The binder covers a mostly loop-built surface of an SMI1/KNR4 family protein from the PVC group, where acidic side chains lie among exposed tryptophans. The starting design is a 67-residue helical minibinder.

Target sequence: MKNLIDNALDYWEASKLNCHPGDVPSDMLTGETEDDWSFWNAIESKVTTDEIHDLEKHLGVTFPPSYKELLQHRHFIELQIGEVSFFSHPSSGWRASITDAVFGGYPRALLIDKGYMPFANYSDWGLWCFGLNEPNQDGEFPIYQWDHECAEDFVRVANDLQTGLQEQWDNRHSGEE

Starting binder: RRKYSKEILRLLAKIEELAEKIEGGDGDPSEIKKELREIYKEAESYPNTHEIKFELKKLLVQVRAIR

Computed backbone of the complex, before any changes:
Amino acid sequence: MKNLIDNALDYWEASKLNCHPGDVPSDMLTGETEDDWSFWNAIESKVTTDEIHDLEKHLGVTFPPSYKELLQHRHFIELQIGEVSFFSHPSSGWRASITDAVFGGYPRALLIDKGYMPFANYSDWGLWCFGLNEPNQDGEFPIYQWDHECAEDFVRVANDLQTGLQEQWDNRHSGEE
Amino acid sequence: RRKYSKEILRLLAKIEELAEKIEGGDGDPSEIKKELREIYKEAESYPNTHEIKFELKKLLVQVRAIR
Repeated sequence: MKNLIDNALDYWEASKLNCHPGDVPSDMLTGETEDDWSFWNAIESKVTTDEIHDLEKHLGVTFPPSYKELLQHRHFIELQIGEVSFFSHPSSGWRASITDAVFGGYPRALLIDKGYMPFANYSDWGLWCFGLNEPNQDGEFPIYQWDHECAEDFVRVANDLQTGLQEQWDNRHSGEE
Repeated sequence: RRKYSKEILRLLAKIEELAEKIEGGDGDPSEIKKELREIYKEAESYPNTHEIKFELKKLLVQVRAIR
């Protein structure tokens, strides 16, 4: 997980995609701007194991080890790998980003109550979710794609988070041009 | 099948105009970057605009190459 996230963040930094026109926590600012776009650093994550446990309890779910690793690795304002756009993970406000996306975006009855925990946006039309009813022996879950216009349909797209993200990373340039 | 709101269609039209300016090497790069910023901020106020925001980022990268 860490290497995949570092590769994606290095690509973003090398491409100068690590800029944002809105608020950036002060400890993430590089100090560089480009016509009112502020550059940010993907600093080492400040998320603790206790904070993850508290969030799991609040959501009523258990995260897979790979997602806990992702949350505890680096902070970022924005990160997209292929069609997968993670919820914002700033040094201040990362928990609110997740809770707002989970509770504010769609009714719990459509997702979590059916055993689907959203963790990222997929295009502008849906979400990637953990299939919580299908744990493997490592505590990982299959990845389901959900389209908000087909609310009862969940499409299994990967065996686990690492595999799903690796595929998105490998195909990140597919369809360019 | 996919239907965009009137607000999103307006943003997409602006993005298309800026993409044409960038491709043609027209306009002031600094003003284009500020327009991209304003479109990004407006997109952020609407739900489900992650692809639009990423497209704006790609245009920002392209405008850097105008000179």

All structures and binding changes here come from computer modelling, with nothing measured. Each round alters the template, meaning the best design so far. Substituted residues always belong to the binder, and their contact partners to the target.

## Round 1

Does R2H/F54M reduce the binder's predicted affinity?

Prediction: No, it raises it. In the N-terminal loop, His2 keeps Arg2's packing on Trp125, trades the Asp147 salt bridge for a hydrogen bond and adds Glu149. On helix 3, Phe54 touched Trp12, Leu17 and Gln80, whereas Met54 touches only Trp12. Binder Tyr4 gains a hydrogen bond to Asp124, so a better-seated loop may contribute. Both substitutions enter the template.

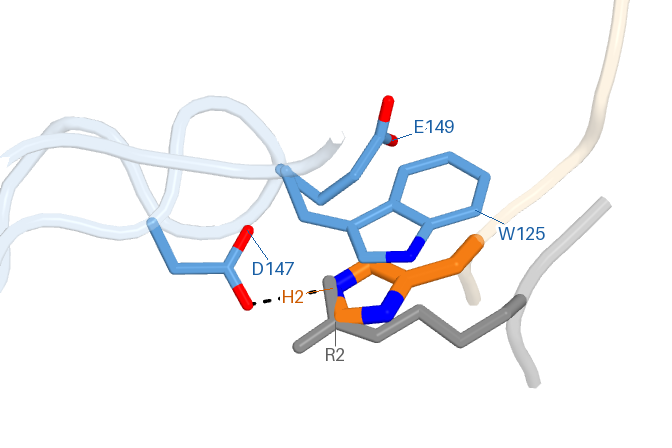
R2H with target Trp125, Asp147 and Glu149, the old side chain gray, the new orange and the target's residues blue. These views use one predicted model apiece and draw its polar contacts as dashes; the discussion ignores those that don't recur across predictions.

## Round 2

Is K41M/N48K likely to strengthen binding?

Prediction: No, it probably weakens it. Met41 on helix 2 rests on Pro21 as lysine did. In the following loop, Lys48 touches Tyr106 and Asp124 but lacks Asn48's hydrogen bond to Tyr106, a possible cost. The template stands.

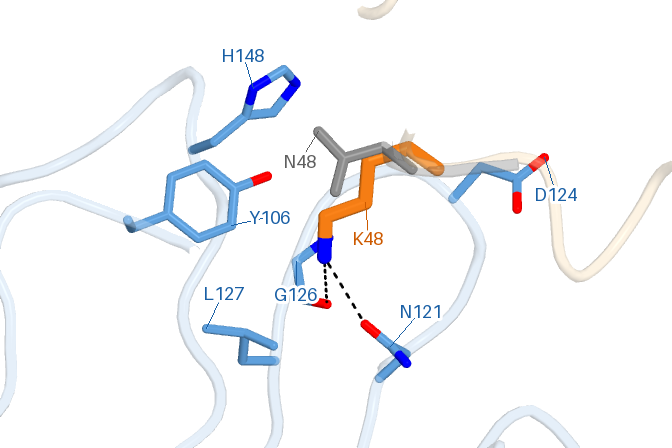
N48K with target Tyr106 and Asp124.

## Round 3

How does K33M/L60R rate as a modification to binding?

Prediction: Neutral, most likely. Met33 on helix 2 gives up lysine's salt bridges to Glu34 and Asp35. On helix 3, Arg60 keeps leucine's Trp37 contact while gaining a Glu34 salt bridge and a hydrogen bond to the Lys16 backbone. The binder shifts, and gains may offset losses. Neither substitution is kept.

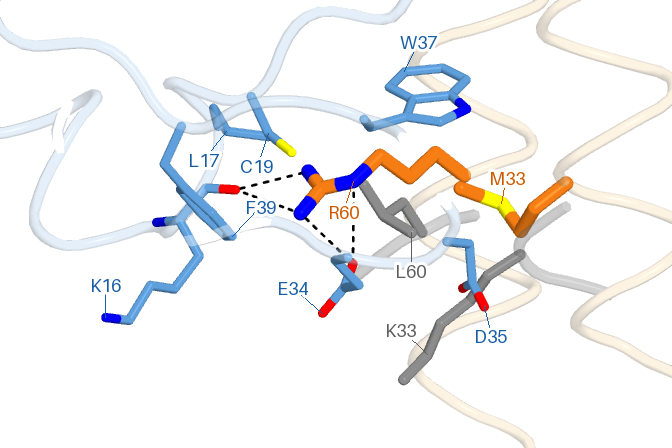
K33M/L60R with target Lys16, Glu34, Asp35 and Trp37.

## Round 4

Could you say whether K33R/K41L tends to improve or spoil binding?

Prediction: It seems to do neither. Arg33 retains the Asp35 salt bridge but loses the one to Glu34, and Leu41 takes over lysine's packing on Pro21. Much of the chemistry is preserved, and the template stays.

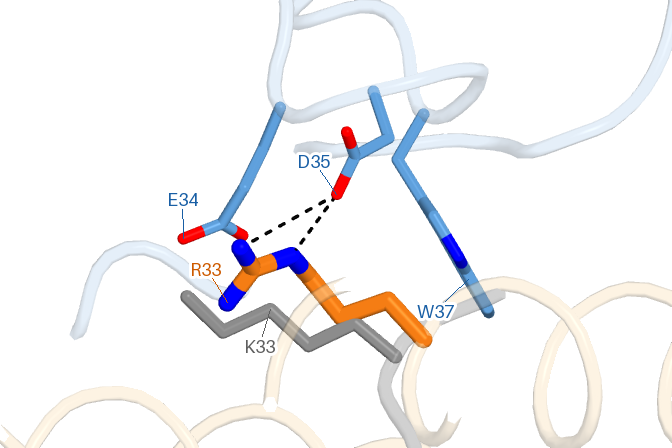
K33R with target Glu34, Asp35 and Trp37.

## Round 5

Would dropping E51Q/R64K mean missing a better binder?

Prediction: No, drop it; modelled binding declines sharply. On helix 3, Gln51 removes a negative charge beside Asp124 and bonds to Glu83, but loses a hydrogen bond to the Asp124 backbone. Further along, Lys64 swaps arginine's Glu34 salt bridge for one to Glu32 and releases the Lys16 backbone. Positive charge alone may not replace arginine's branched hydrogen-bonding tip.

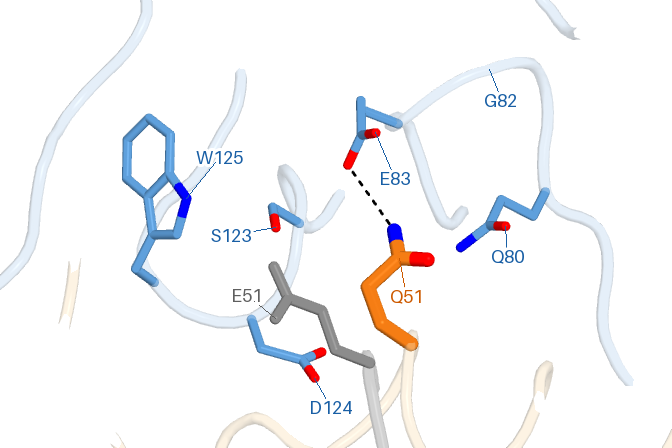
E51Q with target Glu83, Ser123 and Asp124.

## Round 6

Does H2L/K57H reduce predicted affinity?

Prediction: Yes, it reduces it. Leu2 leaves histidine's partners for His148, and binder Tyr4 loses its contacts. Lys57 on helix 3 bonded to the Leu17 and Cys19 backbones, packed on Trp37 and paired with Glu78. Shorter, largely uncharged His57 reaches only Glu78. Either loss could matter, and the template stands.

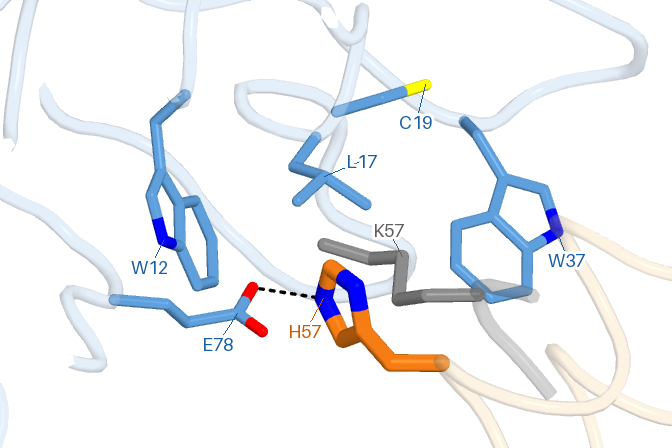
K57H with target Leu17, Cys19, Trp37 and Glu78.

## Round 7

Is K34R/R64E likely to strengthen binding?

Prediction: No, it probably weakens it. Lys34 on helix 2 touched Asp35, but Arg34 finds no lasting partner. Glu64 loses arginine's hold on Lys16 and Glu34, plausibly because it is shorter and shares Glu34's charge. Neither is kept.

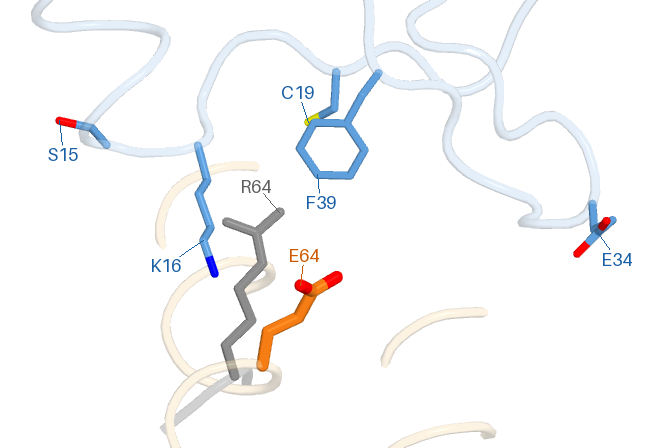
R64E with target Lys16 and Glu34.

## Round 8

How does H2R/H50S rate for binding?

Prediction: Harmful, most likely. Restored Arg2 only grazes Asp124 and Glu149, and binder Tyr4 slips off Trp125. On helix 3, Ser50 replaces histidine's bonds to Asn121 and Asp124 with one to the Ser123 backbone. The hold on this patch appears looser, and the template stays.

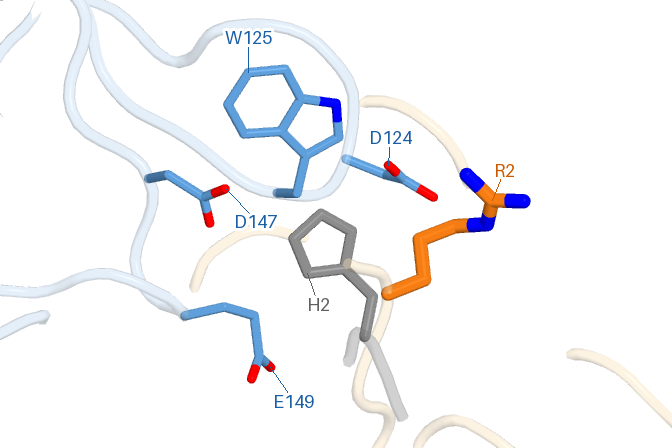
H2R with target Asp124, Trp125, Asp147 and Glu149.

## Round 9

Does K34R/R37A tend to improve or spoil binding?

Prediction: It tends to improve it. On helix 2, Ala37 keeps arginine's packing on Pro21 and Trp37 but releases Asp36. Arg34 goes beyond lysine's simple contact, forming a salt bridge with Asp35 and touching Asp36. Since it found no partner in round 7, trimming its neighbor one turn away may give it room. This pair joins the template.

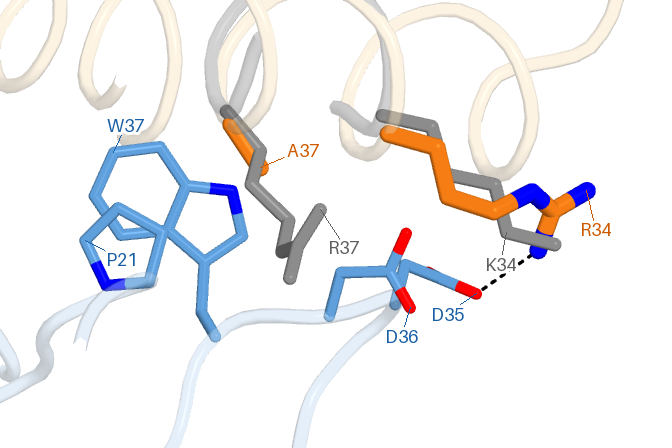
K34R/R37A with target Pro21, Asp35, Asp36 and Trp37.

## Round 10

Would skipping H50T/E51F mean missing a better binder?

Prediction: No, it is expected to bind about the same. Thr50 bonds to Asn121, whereas His50 in this template bonds to Ser85 and Asp124. Phe51 loses glutamate's hydrogen bonds but still touches Asp124. Relief of charge repulsion may compensate. The template stays.

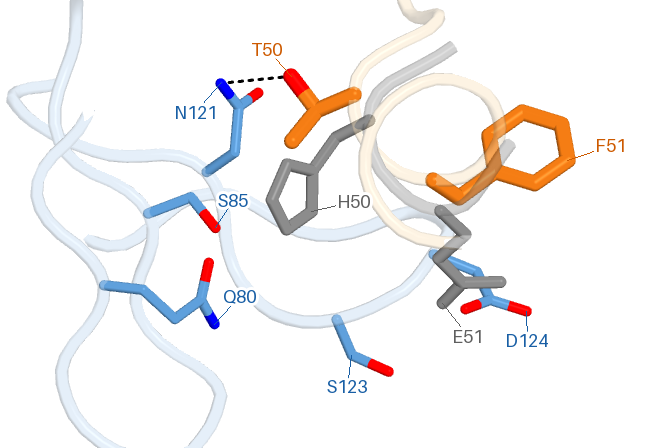
H50T/E51F with target Ser85, Asn121 and Asp124.

## Round 11

Does K33A/E51K reduce predicted affinity?

Prediction: No, it leaves it as is. Ala33 loses both of lysine's salt bridges but retains the main-chain hydrogen bond to Trp37, which needs no particular side chain. Lys51 reverses the charge and pairs with Glu83, still touching Ser123 and Asp124. Neither is adopted.

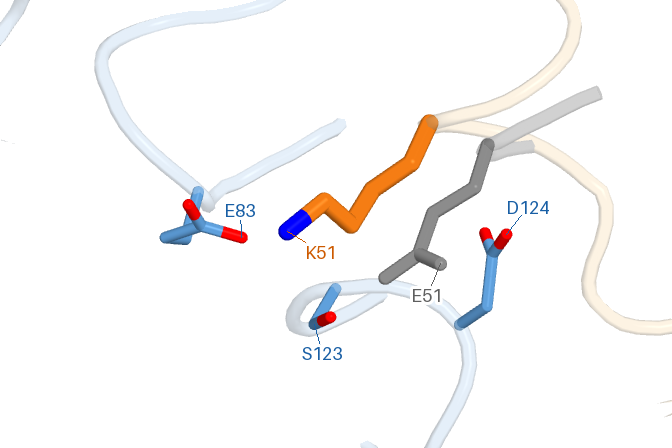
E51K with target Glu83, Ser123 and Asp124.

## Round 12

Is Y4H/L60H likely to strengthen binding?

Prediction: No, it probably weakens it greatly. Tyr4 in the N-terminal loop bonded to Asp124 and packed on Trp125; smaller His4 holds neither. His60 still touches Trp37, though its polar ring may fit less well than leucine. The clearer contact loss is at position 4, but the effects are not separated. The template stands.

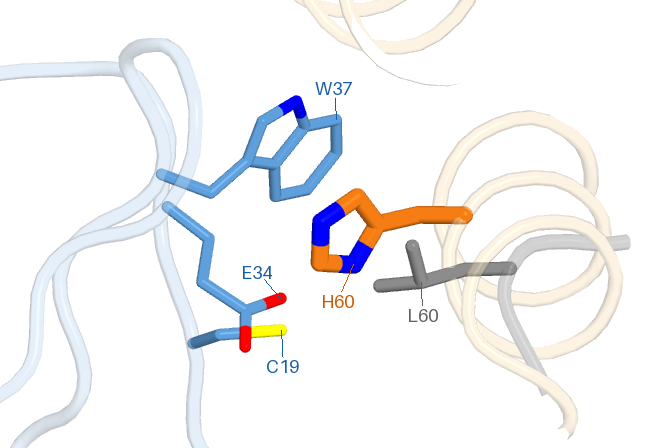
L60H with target Cys19, Glu34 and Trp37.

## Round 13

How does K3Y/N48S rate for binding?

Prediction: Neutral, most likely. Loop position 3 only brushes Trp125 as either lysine or tyrosine. Asn48 now just skims Asp124, while Ser48 packs on it and bonds to Tyr106. Both positions seem peripheral, and the template stays.

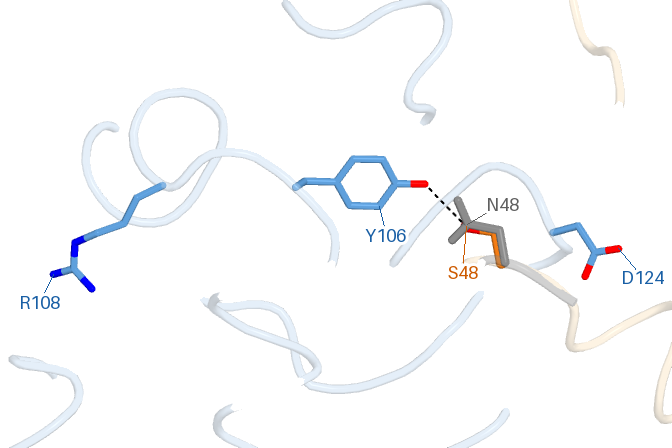
N48S with target Tyr106 and Asp124.

## Round 14

Does L36F/N48H tend to improve or spoil binding?

Prediction: It seems to do neither. On helix 2, Phe36 makes as little contact with Trp37 as leucine did, so the added bulk appears unused. His48 moves from the edge of Asp124 onto Tyr106, while binder His50 and Glu51 lose main-chain bonds to Asp124. Neither substitution is kept.

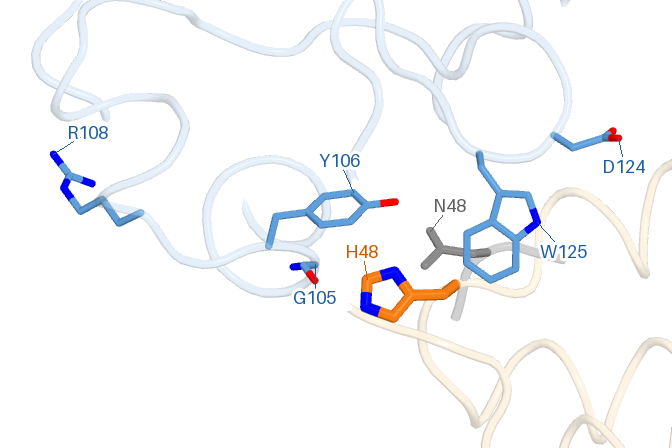
N48H with target Tyr106 and Asp124.

## Round 15

Would leaving out K33A/E51D mean missing a better binder?

Prediction: No, modelled binding is about the same. Ala33 again sheds the salt bridges, and Asp51 keeps glutamate's hydrogen bonds while lying near acidic Glu83 and Asp124. Taken with round 11, this suggests that the charge at 51 matters little and Lys33's salt bridges are dispensable. The template stays.

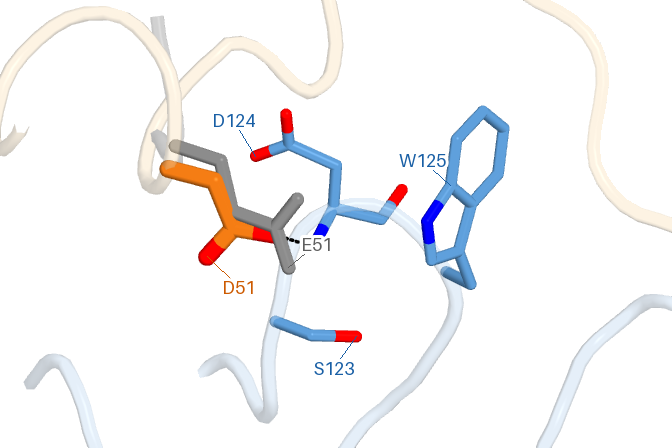
E51D with target Ser123, Asp124 and Trp125.

## Round 16

Does K41L/L60N reduce predicted affinity?

Prediction: Yes, it reduces it. Leu41 keeps lysine's Pro21 contact and was tolerated in round 4, which casts suspicion on Asn60. It adds a hydrogen bond to Trp37 but offers that ring less nonpolar surface than leucine, and binder Arg64 loses its bond to the Lys16 backbone. The template stands.

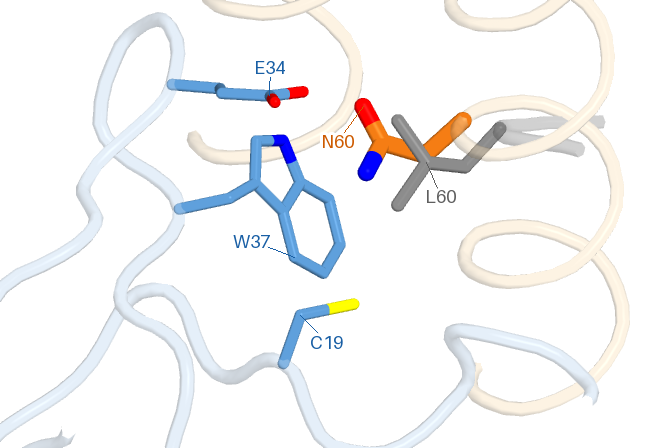
L60N with target Cys19, Glu34 and Trp37.

## Round 17

Is K33R/A37N likely to strengthen binding?

Prediction: No, it probably weakens it greatly. Arg33 loses the Glu34 salt bridge, as it did harmlessly in round 4. Asn37 keeps alanine's packing and bonds to the Asp36 backbone, as Arg37 once did, while binder Arg34 loses Asp35 and Asp36. A larger residue at 37 may crowd Arg34 out. Neither substitution is kept.

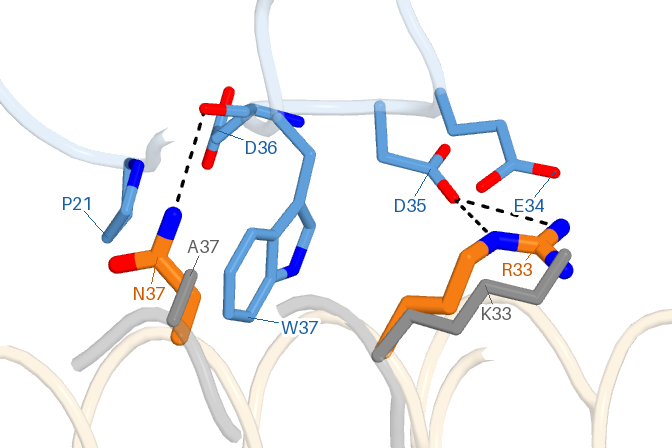
K33R/A37N with target Pro21, Asp35, Asp36 and Trp37.

## What the target wants

The best design is the round 9 template, carrying R2H/K34R/R37A/F54M. It has a confidently modelled interface and is predicted to bind far better than the start.

Final binder: RHKYSKEILRLLAKIEELAEKIEGGDGDPSEIKRELAEIYKEAESYPNTHEIKMELKKLLVQVRAIR

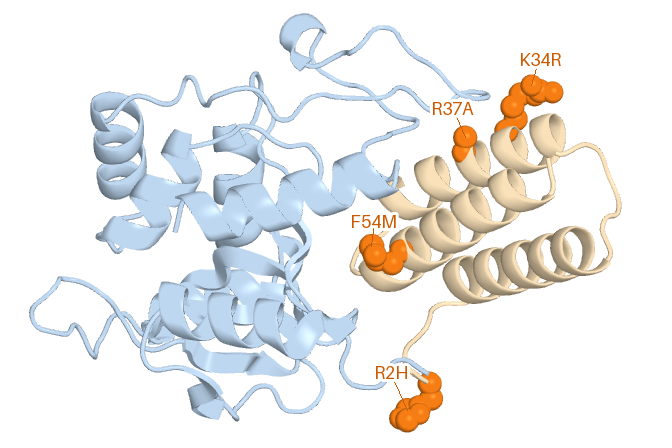
The final complex, with the target pale blue, the binder pale orange and side chains that differ from the start as orange spheres.

Every substitution came in a pair, so single-position preferences are inferences. On helix 2, the predictions favor Arg34 against the target's acidic Asp35 and Asp36, together with a small Ala37 against Pro21 and Trp37. Binder Tyr40, never varied, also packs there and bonds to Glu78.

On helix 3, they favor long, positive side chains that reach both an acid and the target backbone: Lys57 for Glu78, Leu17 and Cys19, and Arg64 for Glu34 and Lys16. Binder Leu60 supplies nonpolar packing on Trp37, and Met54 suffices against Trp12. In the N-terminal loop, they favor Tyr4 against Asp124 and Trp125, with histidine at 2.

Binder positions 3, 33, 36, 41, 48 and 51 accept some variation without predicted gain. The predictions argue against replacing Tyr4, Lys57 or Arg64, enlarging Ala37, or putting histidine or asparagine at 60. On this acidic surface, where a positive charge sits appears to matter more than how many the binder carries.